How can a small protein cover exposed leucine, methionine and aromatic side chains while satisfying the charges and backbone groups scattered among them? That is the problem a site on a DUF177 domain-containing protein poses for a 68-residue helical minibinder. Every structure and binding outcome here is computed, and none is measured.

Target sequence: MKWSLQQLHKHNGKPFSFSGTFNFEKEIENISDILGISEVEVEGIGRNVFEDDFKFDLHIRATLTLEDARTLEPVLYPLDLEVSEVFSTNPDNADAYFVEKNTIDLRPLVWECILLEKPMRIVKEEVTDN

Starting binder: SEDEILEEILEDEEIKELWEKYEEALDDEDLDKVMEEVVNIYPNYGKNKFDPYFFLKRKLKRVEEEQQ

Co-folded model of the target and the binder:
């Protein structure tokens, strides 16, 4: 899920769909409470919204294996996220991810979303949460 | 090193204020976990609009939601 701006502009402003997977097994090696991660499934729609600004709407699915804060035992933590972000060539656009070298790569964005969703502490208790 | 990355990140006054809020609100174990995450994503700085400030801000909001 990586494109040059030239590839993206070939859609002539029409939305395009894509899907794929990411492997983040190397990234979790330095995160002490993440014991494992499934392949991360991503489905999405991209579109040009203005000049060289591109909006991506993503559906991200994965399962983390986290360490229980009390027992240190593995706990499965499923992720099902919907994310919408803009990439821009304008470094002054505070609402967008900056496009470097005319290339958009969704991998860093997806990893950041996963870490953001990870709870600071988890316990394997039965909890009804709404 | 994590200490060197933290020093560089804390040069930004907004990040420093946010980090100090974390230090007051969280115990040392939680602070260590946040540091691991920030260090993990730090190499992406400048490649896209990744910014430790936005990560920390969003993470603090998640901590508040978990406490409810």
């Amino acid at each position: 899920m990586k494109w040059s701006l030239q590839q993206l502009h070939k859609h002539n402003g029409k939305p395009f769909s894509f899907s794929g997977t990411f492997n983040f097994e190397k990234e979790i090696e330095n995160i002490s409470d993440i014991l494992g991660i499934s392949e991360v499934e991503v489905e999405g729609i991209g579109r040009n919204v203005f000049e060289d600004d591109f909006k991506f709407d993503l559906h991200i699915r994965a399962t983390l294996t986290l360490e229980d804060a009390r027992t240190l035992e593995p706990v499965l933590y499923p992720l099902d996220l919907e994310v919408s972000e803009v990439f821009s060539t304008n470094p002054d656009n505070a609402d967008a991810y900056f496009v470097e070298k005319n290339t958009i790569d969704l991998r860093p964005l997806v990893w950041e979303c996963i870490l953001l969703e990870k709870p600071m502490r988890i316990v394997k208790e039965e909890v009804t949460d709404n | 090193s994590e200490d060197e990355i933290l020093e560089e990140i804390l040069e930004d006054e907004e990040i420093k204020e946010l980090w100090e809020k974390y230090e007051e609100a969280l115990d040392d174990e939680d602070l260590d976990k946040v540091m691991e995450e920030v260090v993990n994503i730090y190499p992406n700085y400048g490649k896209n609009k990744f910014d430790p400030y936005f990560f920390l801000k969003r993470k603090l909001k998640r901590v508040e939601e978990e406490q409810q």

The binder meets the target with helices 3 and 4. Its N40 hydrogen-bonds to target W111, its F55 rests against target E112, L115 and L116, and its R58 and R62 form salt bridges with target E85 and E117, respectively.

The D30H/F50M/K59N mutant is predicted to fall far short of the starting design. Originally, binder D30 and K59 lean on target M120, K59 hydrogen-bonds to the target backbone at L115 and K118, and F50 grazes the surface. A shorter asparagine may not reach that backbone, but the mutant has no reliable bound model in which to check.

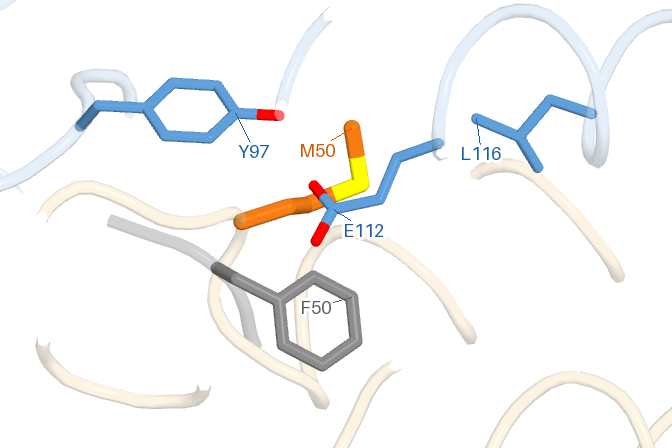
F50M near target Y97, E112 and L116, with the old side chain gray, the new one orange and target residues blue. Here and below, any dashes link polar atoms that lie close in one sampled model; the text goes by what most predictions agree on, which may be fewer bonds.

With E36K and N48P, predicted binding stays about level. Lysine gives up the hydrogen bonds from binder E36 to target S32, proline only brushes the target loop around A94, and binder E66 gains packing against target M120. These changes may offset each other, and the starting design stays.

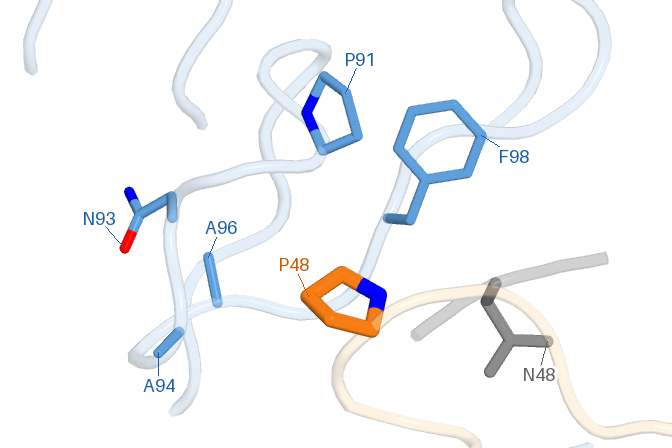
N48P near target P91, A94 and F98, with the old binder laid onto the new pose.

K33L, I41F and F50V together are predicted to disfavor complex formation. Leucine cannot reproduce binder K33's salt bridge to target D33 or its side-chain hydrogen bonding, while binder I41 and F50 have only glancing contacts to lose. The missing charge is a plausible cause, though the mutant's placement is uncertain.

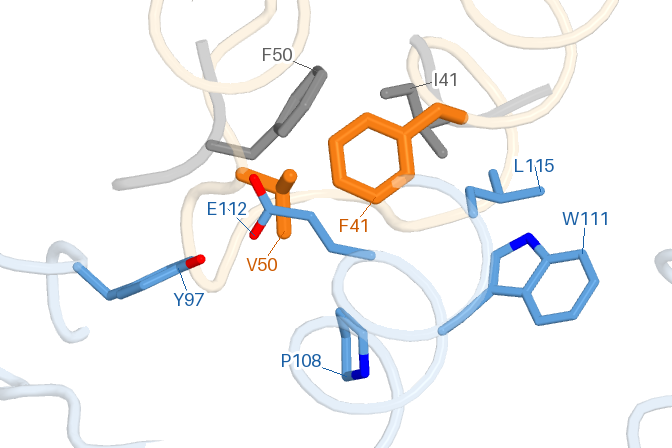
F50V and I41F near target Y97, W111, E112 and L115.

Once N48S and D51M are introduced, binding is expected to increase over the starting design. Binder D51 has no steady partner, whereas methionine lies against target Y97; position 48 remains peripheral. Binder D30 also gains a salt bridge to target R121. A flexible, nonpolar side chain suits an aromatic ring, which may explain the gain, although neither substitution is tested alone. Both carry forward.

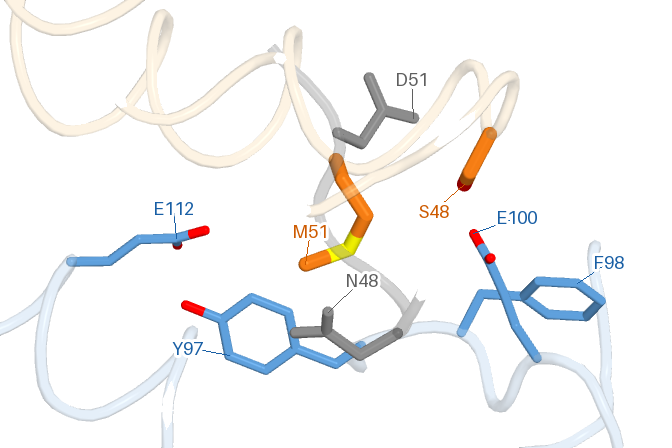
N48S and D51M near target Y97, F98 and E100, with the old binder laid onto the new pose.

Against the best design so far, V39I with N44V is predicted to be much weaker. Beforehand, binder N44 touches target P108 and binder V39 has no lasting contact. The mutant cannot be placed with confidence, so contacts do not explain the drop.

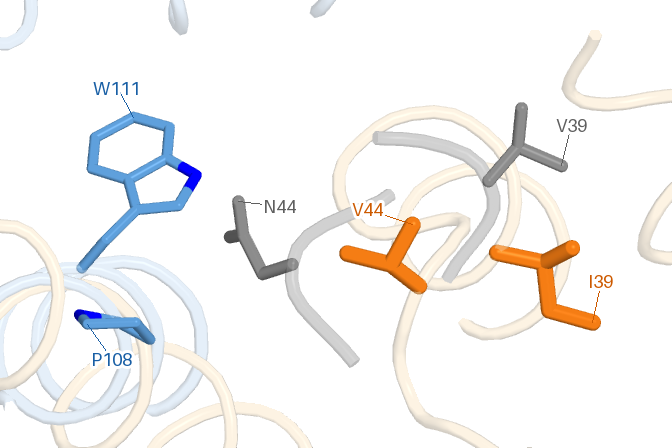
N44V and V39I near target P108 and W111, with the mutant laid onto the earlier design's pose.

What happens with D27A, N40D and V63A is that modelled binding drops sharply. The alanines remove binder D27's salt bridge to target R121 and binder V63's packing against target M120. Aspartate at 40 keeps the hydrogen bond to target W111 and adds one to target N30, but loses the bond to target E27's backbone, probably because it lacks asparagine's donor group. Any of these losses could matter.

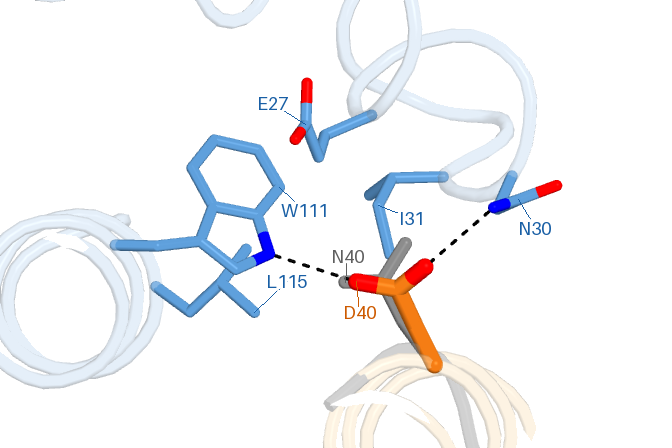
N40D among target E27, N30, I31 and W111.

The P43E/F54Q mutant is predicted to outperform the best design so far. Binder F54 packs against target D95 and Y97, whereas glutamine hydrogen-bonds to the backbone of target A94, suggesting that this loop welcomes a polar partner. Binder E43 only skims target N30, while nearby binder N44 and Y45 gain contacts with target E27. Both substitutions are kept.

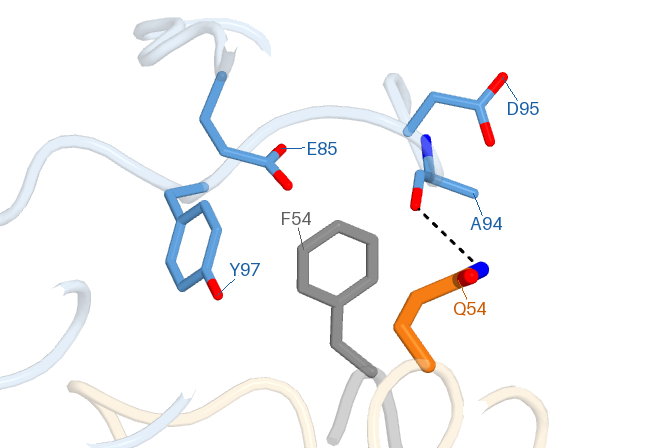
F54Q near target A94, D95 and Y97.

With N40Y and I41Y, computed binding goes down steeply. Binder N40 had hydrogen-bonded to target E27 and W111, and binder I41 had nestled against target E112 and L115. The bulky rings may not fit there, though no trustworthy complex emerges to show it.

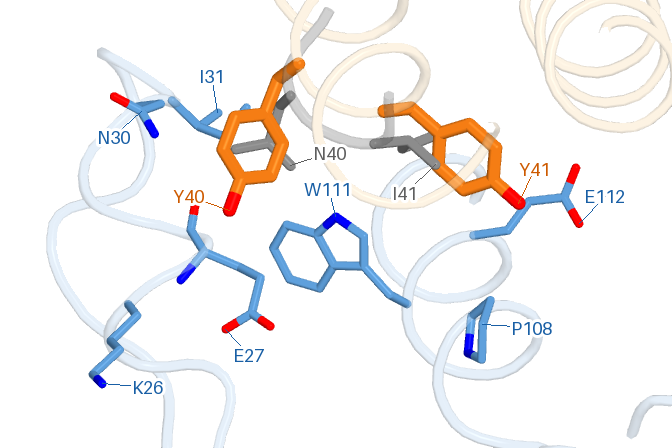
N40Y and I41Y near target E27, I31, W111 and E112.

Y45S, F50N and R58K are predicted to favor complex formation. Serine surrenders the tyrosine's hydrogen bonds to target E27 and R107 and nearly all its packing. Binder N50 trades the phenylalanine's contact with target E112 for target Y97 and F98, hydrogen-bonding to the latter's backbone. Binder K58 retains the salt bridge to target E85 and adds a hydrogen bond to target Y97. Engaging this loop may outweigh the lost tyrosine, and all three carry forward.

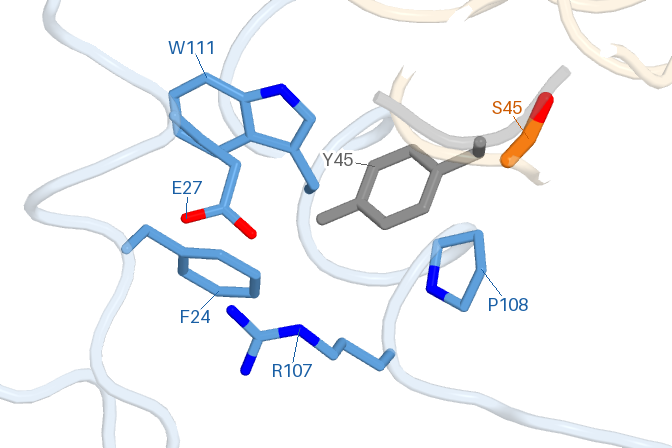
Y45S near target E27, R107, P108 and W111.

Once N44V and K57R are made, binding is expected to stay level with the best design so far. Valine picks up packing against target W111 as binder N40 loses it. Arginine preserves the salt bridge to target D95 but drops the hydrogen bond to target A94. Neither is kept.

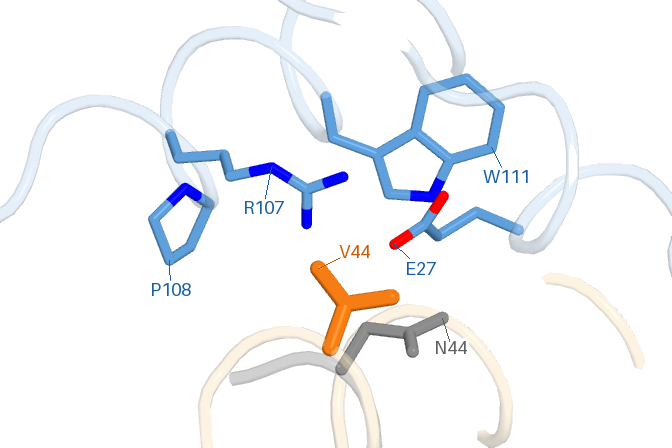
N44V near target E27, R107, P108 and W111.

Compared with the best design so far, D27P with N44V is predicted to be about equivalent. Binder position 27 now has no steady target contact with either side chain. Valine again takes over packing against target W111 from binder N40, apparently an even trade, and the pair is set aside.

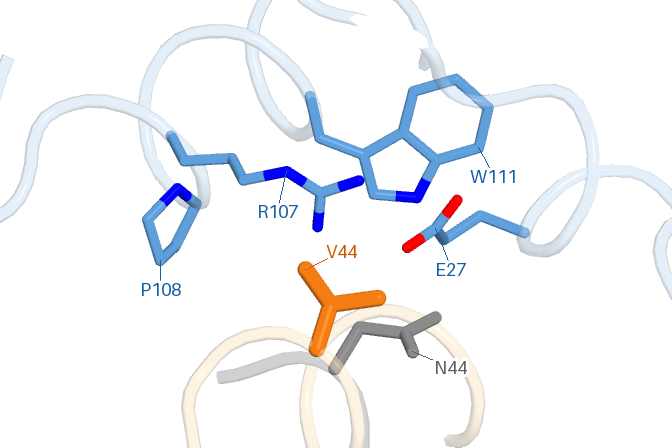
N44V beside target E27 and W111.

What D30I with N44V does to predicted binding is lower it. Binder D30 packs against target M120 and pairs with target R121, whereas isoleucine merely grazes M120. Since the two preceding mutants tolerate valine, the lost salt bridge is the likelier cause.

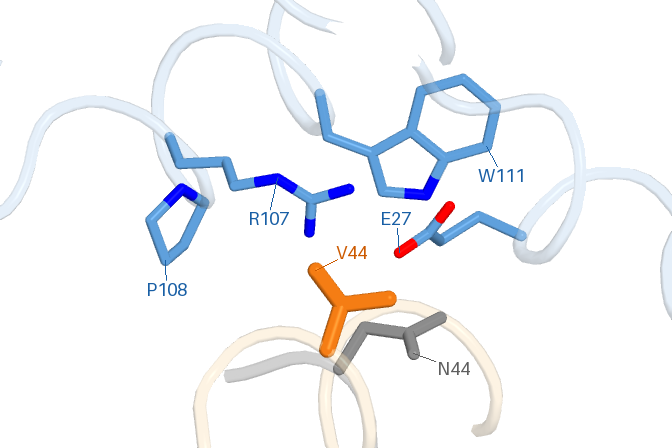
N44V with target E27, P108 and W111.

The N44V/K49T/E65K mutant is predicted to underperform the best design so far by a wide margin. Binder position 44 shifts from target E27 to target P108 and W111. Binder T49 scarcely reaches target E100, and position 65 stays out of contact. These modest changes do not account for so large a loss.

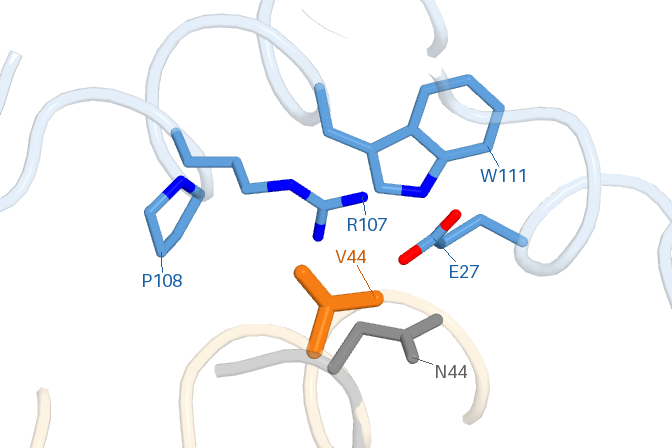
N44V alongside target E27, R107, P108 and W111.

With Y53W and Q67L, modelled binding falls a long way. Tryptophan loses the tyrosine's faint touch on target A94, and leucine hardly meets target M120. Elsewhere, binder N50 loses packing against target Y97 and binder K57 its salt bridge to target D95, so the harm may be indirect.

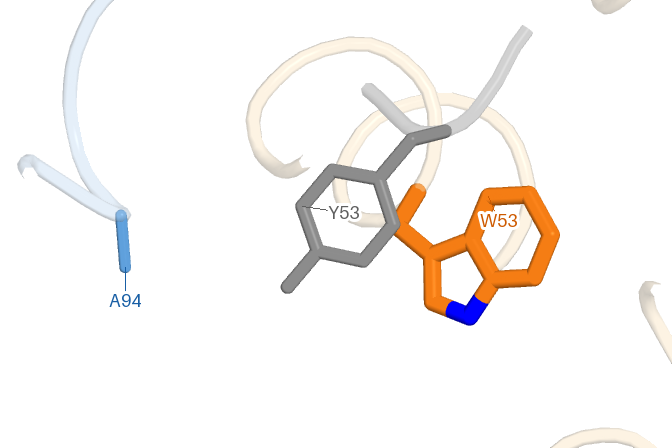
Y53W near target A94.

D30I and M51A are predicted to disfavor complex formation strongly. Binder M51 spans target Y97, P108 and E112, while alanine only just reaches E112. Isoleucine lies against target R121 but cannot pair with its charge. The drop exceeds that of the other D30I mutant, suggesting that methionine's reach matters.

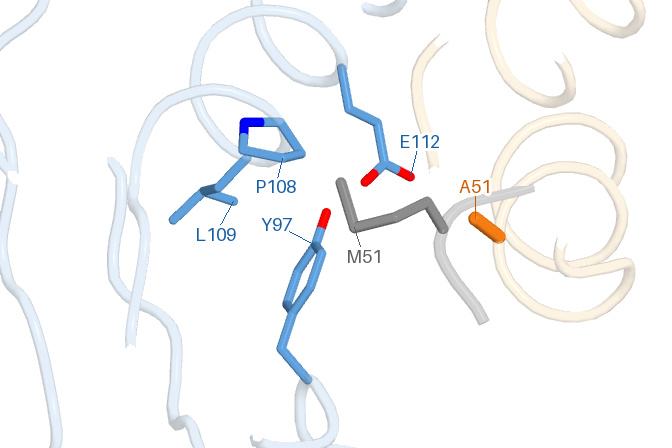
M51A near target Y97, P108 and E112.

Once E2P and N44V are in place, binding is expected to roughly match the best design so far. Binder position 2, in helix 1, makes no steady target contact before or after. Valine again replaces binder N40's packing against target W111, and neither substitution is adopted.

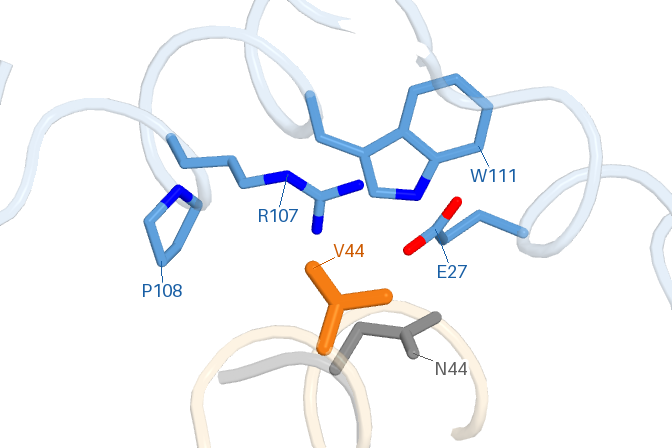
N44V next to target E27 and W111.

The best design overall carries P43E, Y45S, N48S, F50N, D51M, F54Q and R58K. It is predicted to bind far better than the start, with a confidently modelled interface.

Final binder: SEDEILEEILEDEEIKELWEKYEEALDDEDLDKVMEEVVNIYENSGKSKNMPYQFLKKKLKRVEEEQQ

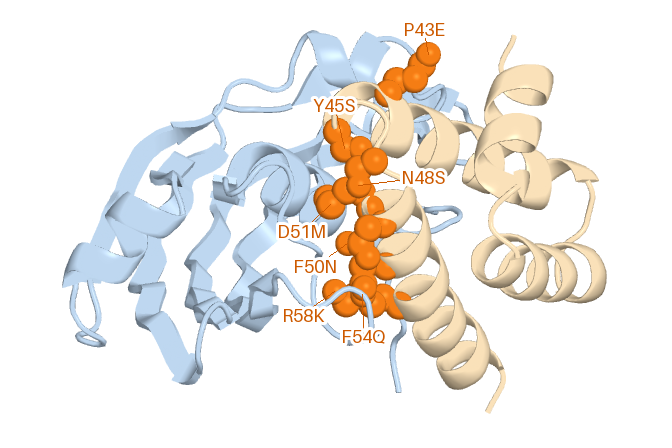
The whole final complex, with the target pale blue, the binder pale orange and side chains that differ from the start as orange spheres.

For this target, the predictions favor nonpolar packing bordered by well-placed polar groups. Binder I41, M51 and F55 supply the packing, between them covering target Y97, P108, E112, L115 and L116. Amides at binder 40, 50 and 54 hydrogen-bond to the target backbone. Acids at binder 30 and 37 meet target R121 and K118, while bases at binder 57, 58 and 62 meet target D95, E85 and E117.

The predictions disfavor mutants with aromatic bulk at binder 40 and 41, a shortened side chain at 51, or nonpolar replacements for the charges at 30 and 33. Valine at 44 brings no predicted benefit despite its added contact. Because every substitution comes in company, these preferences are firmer for combinations than for any single residue.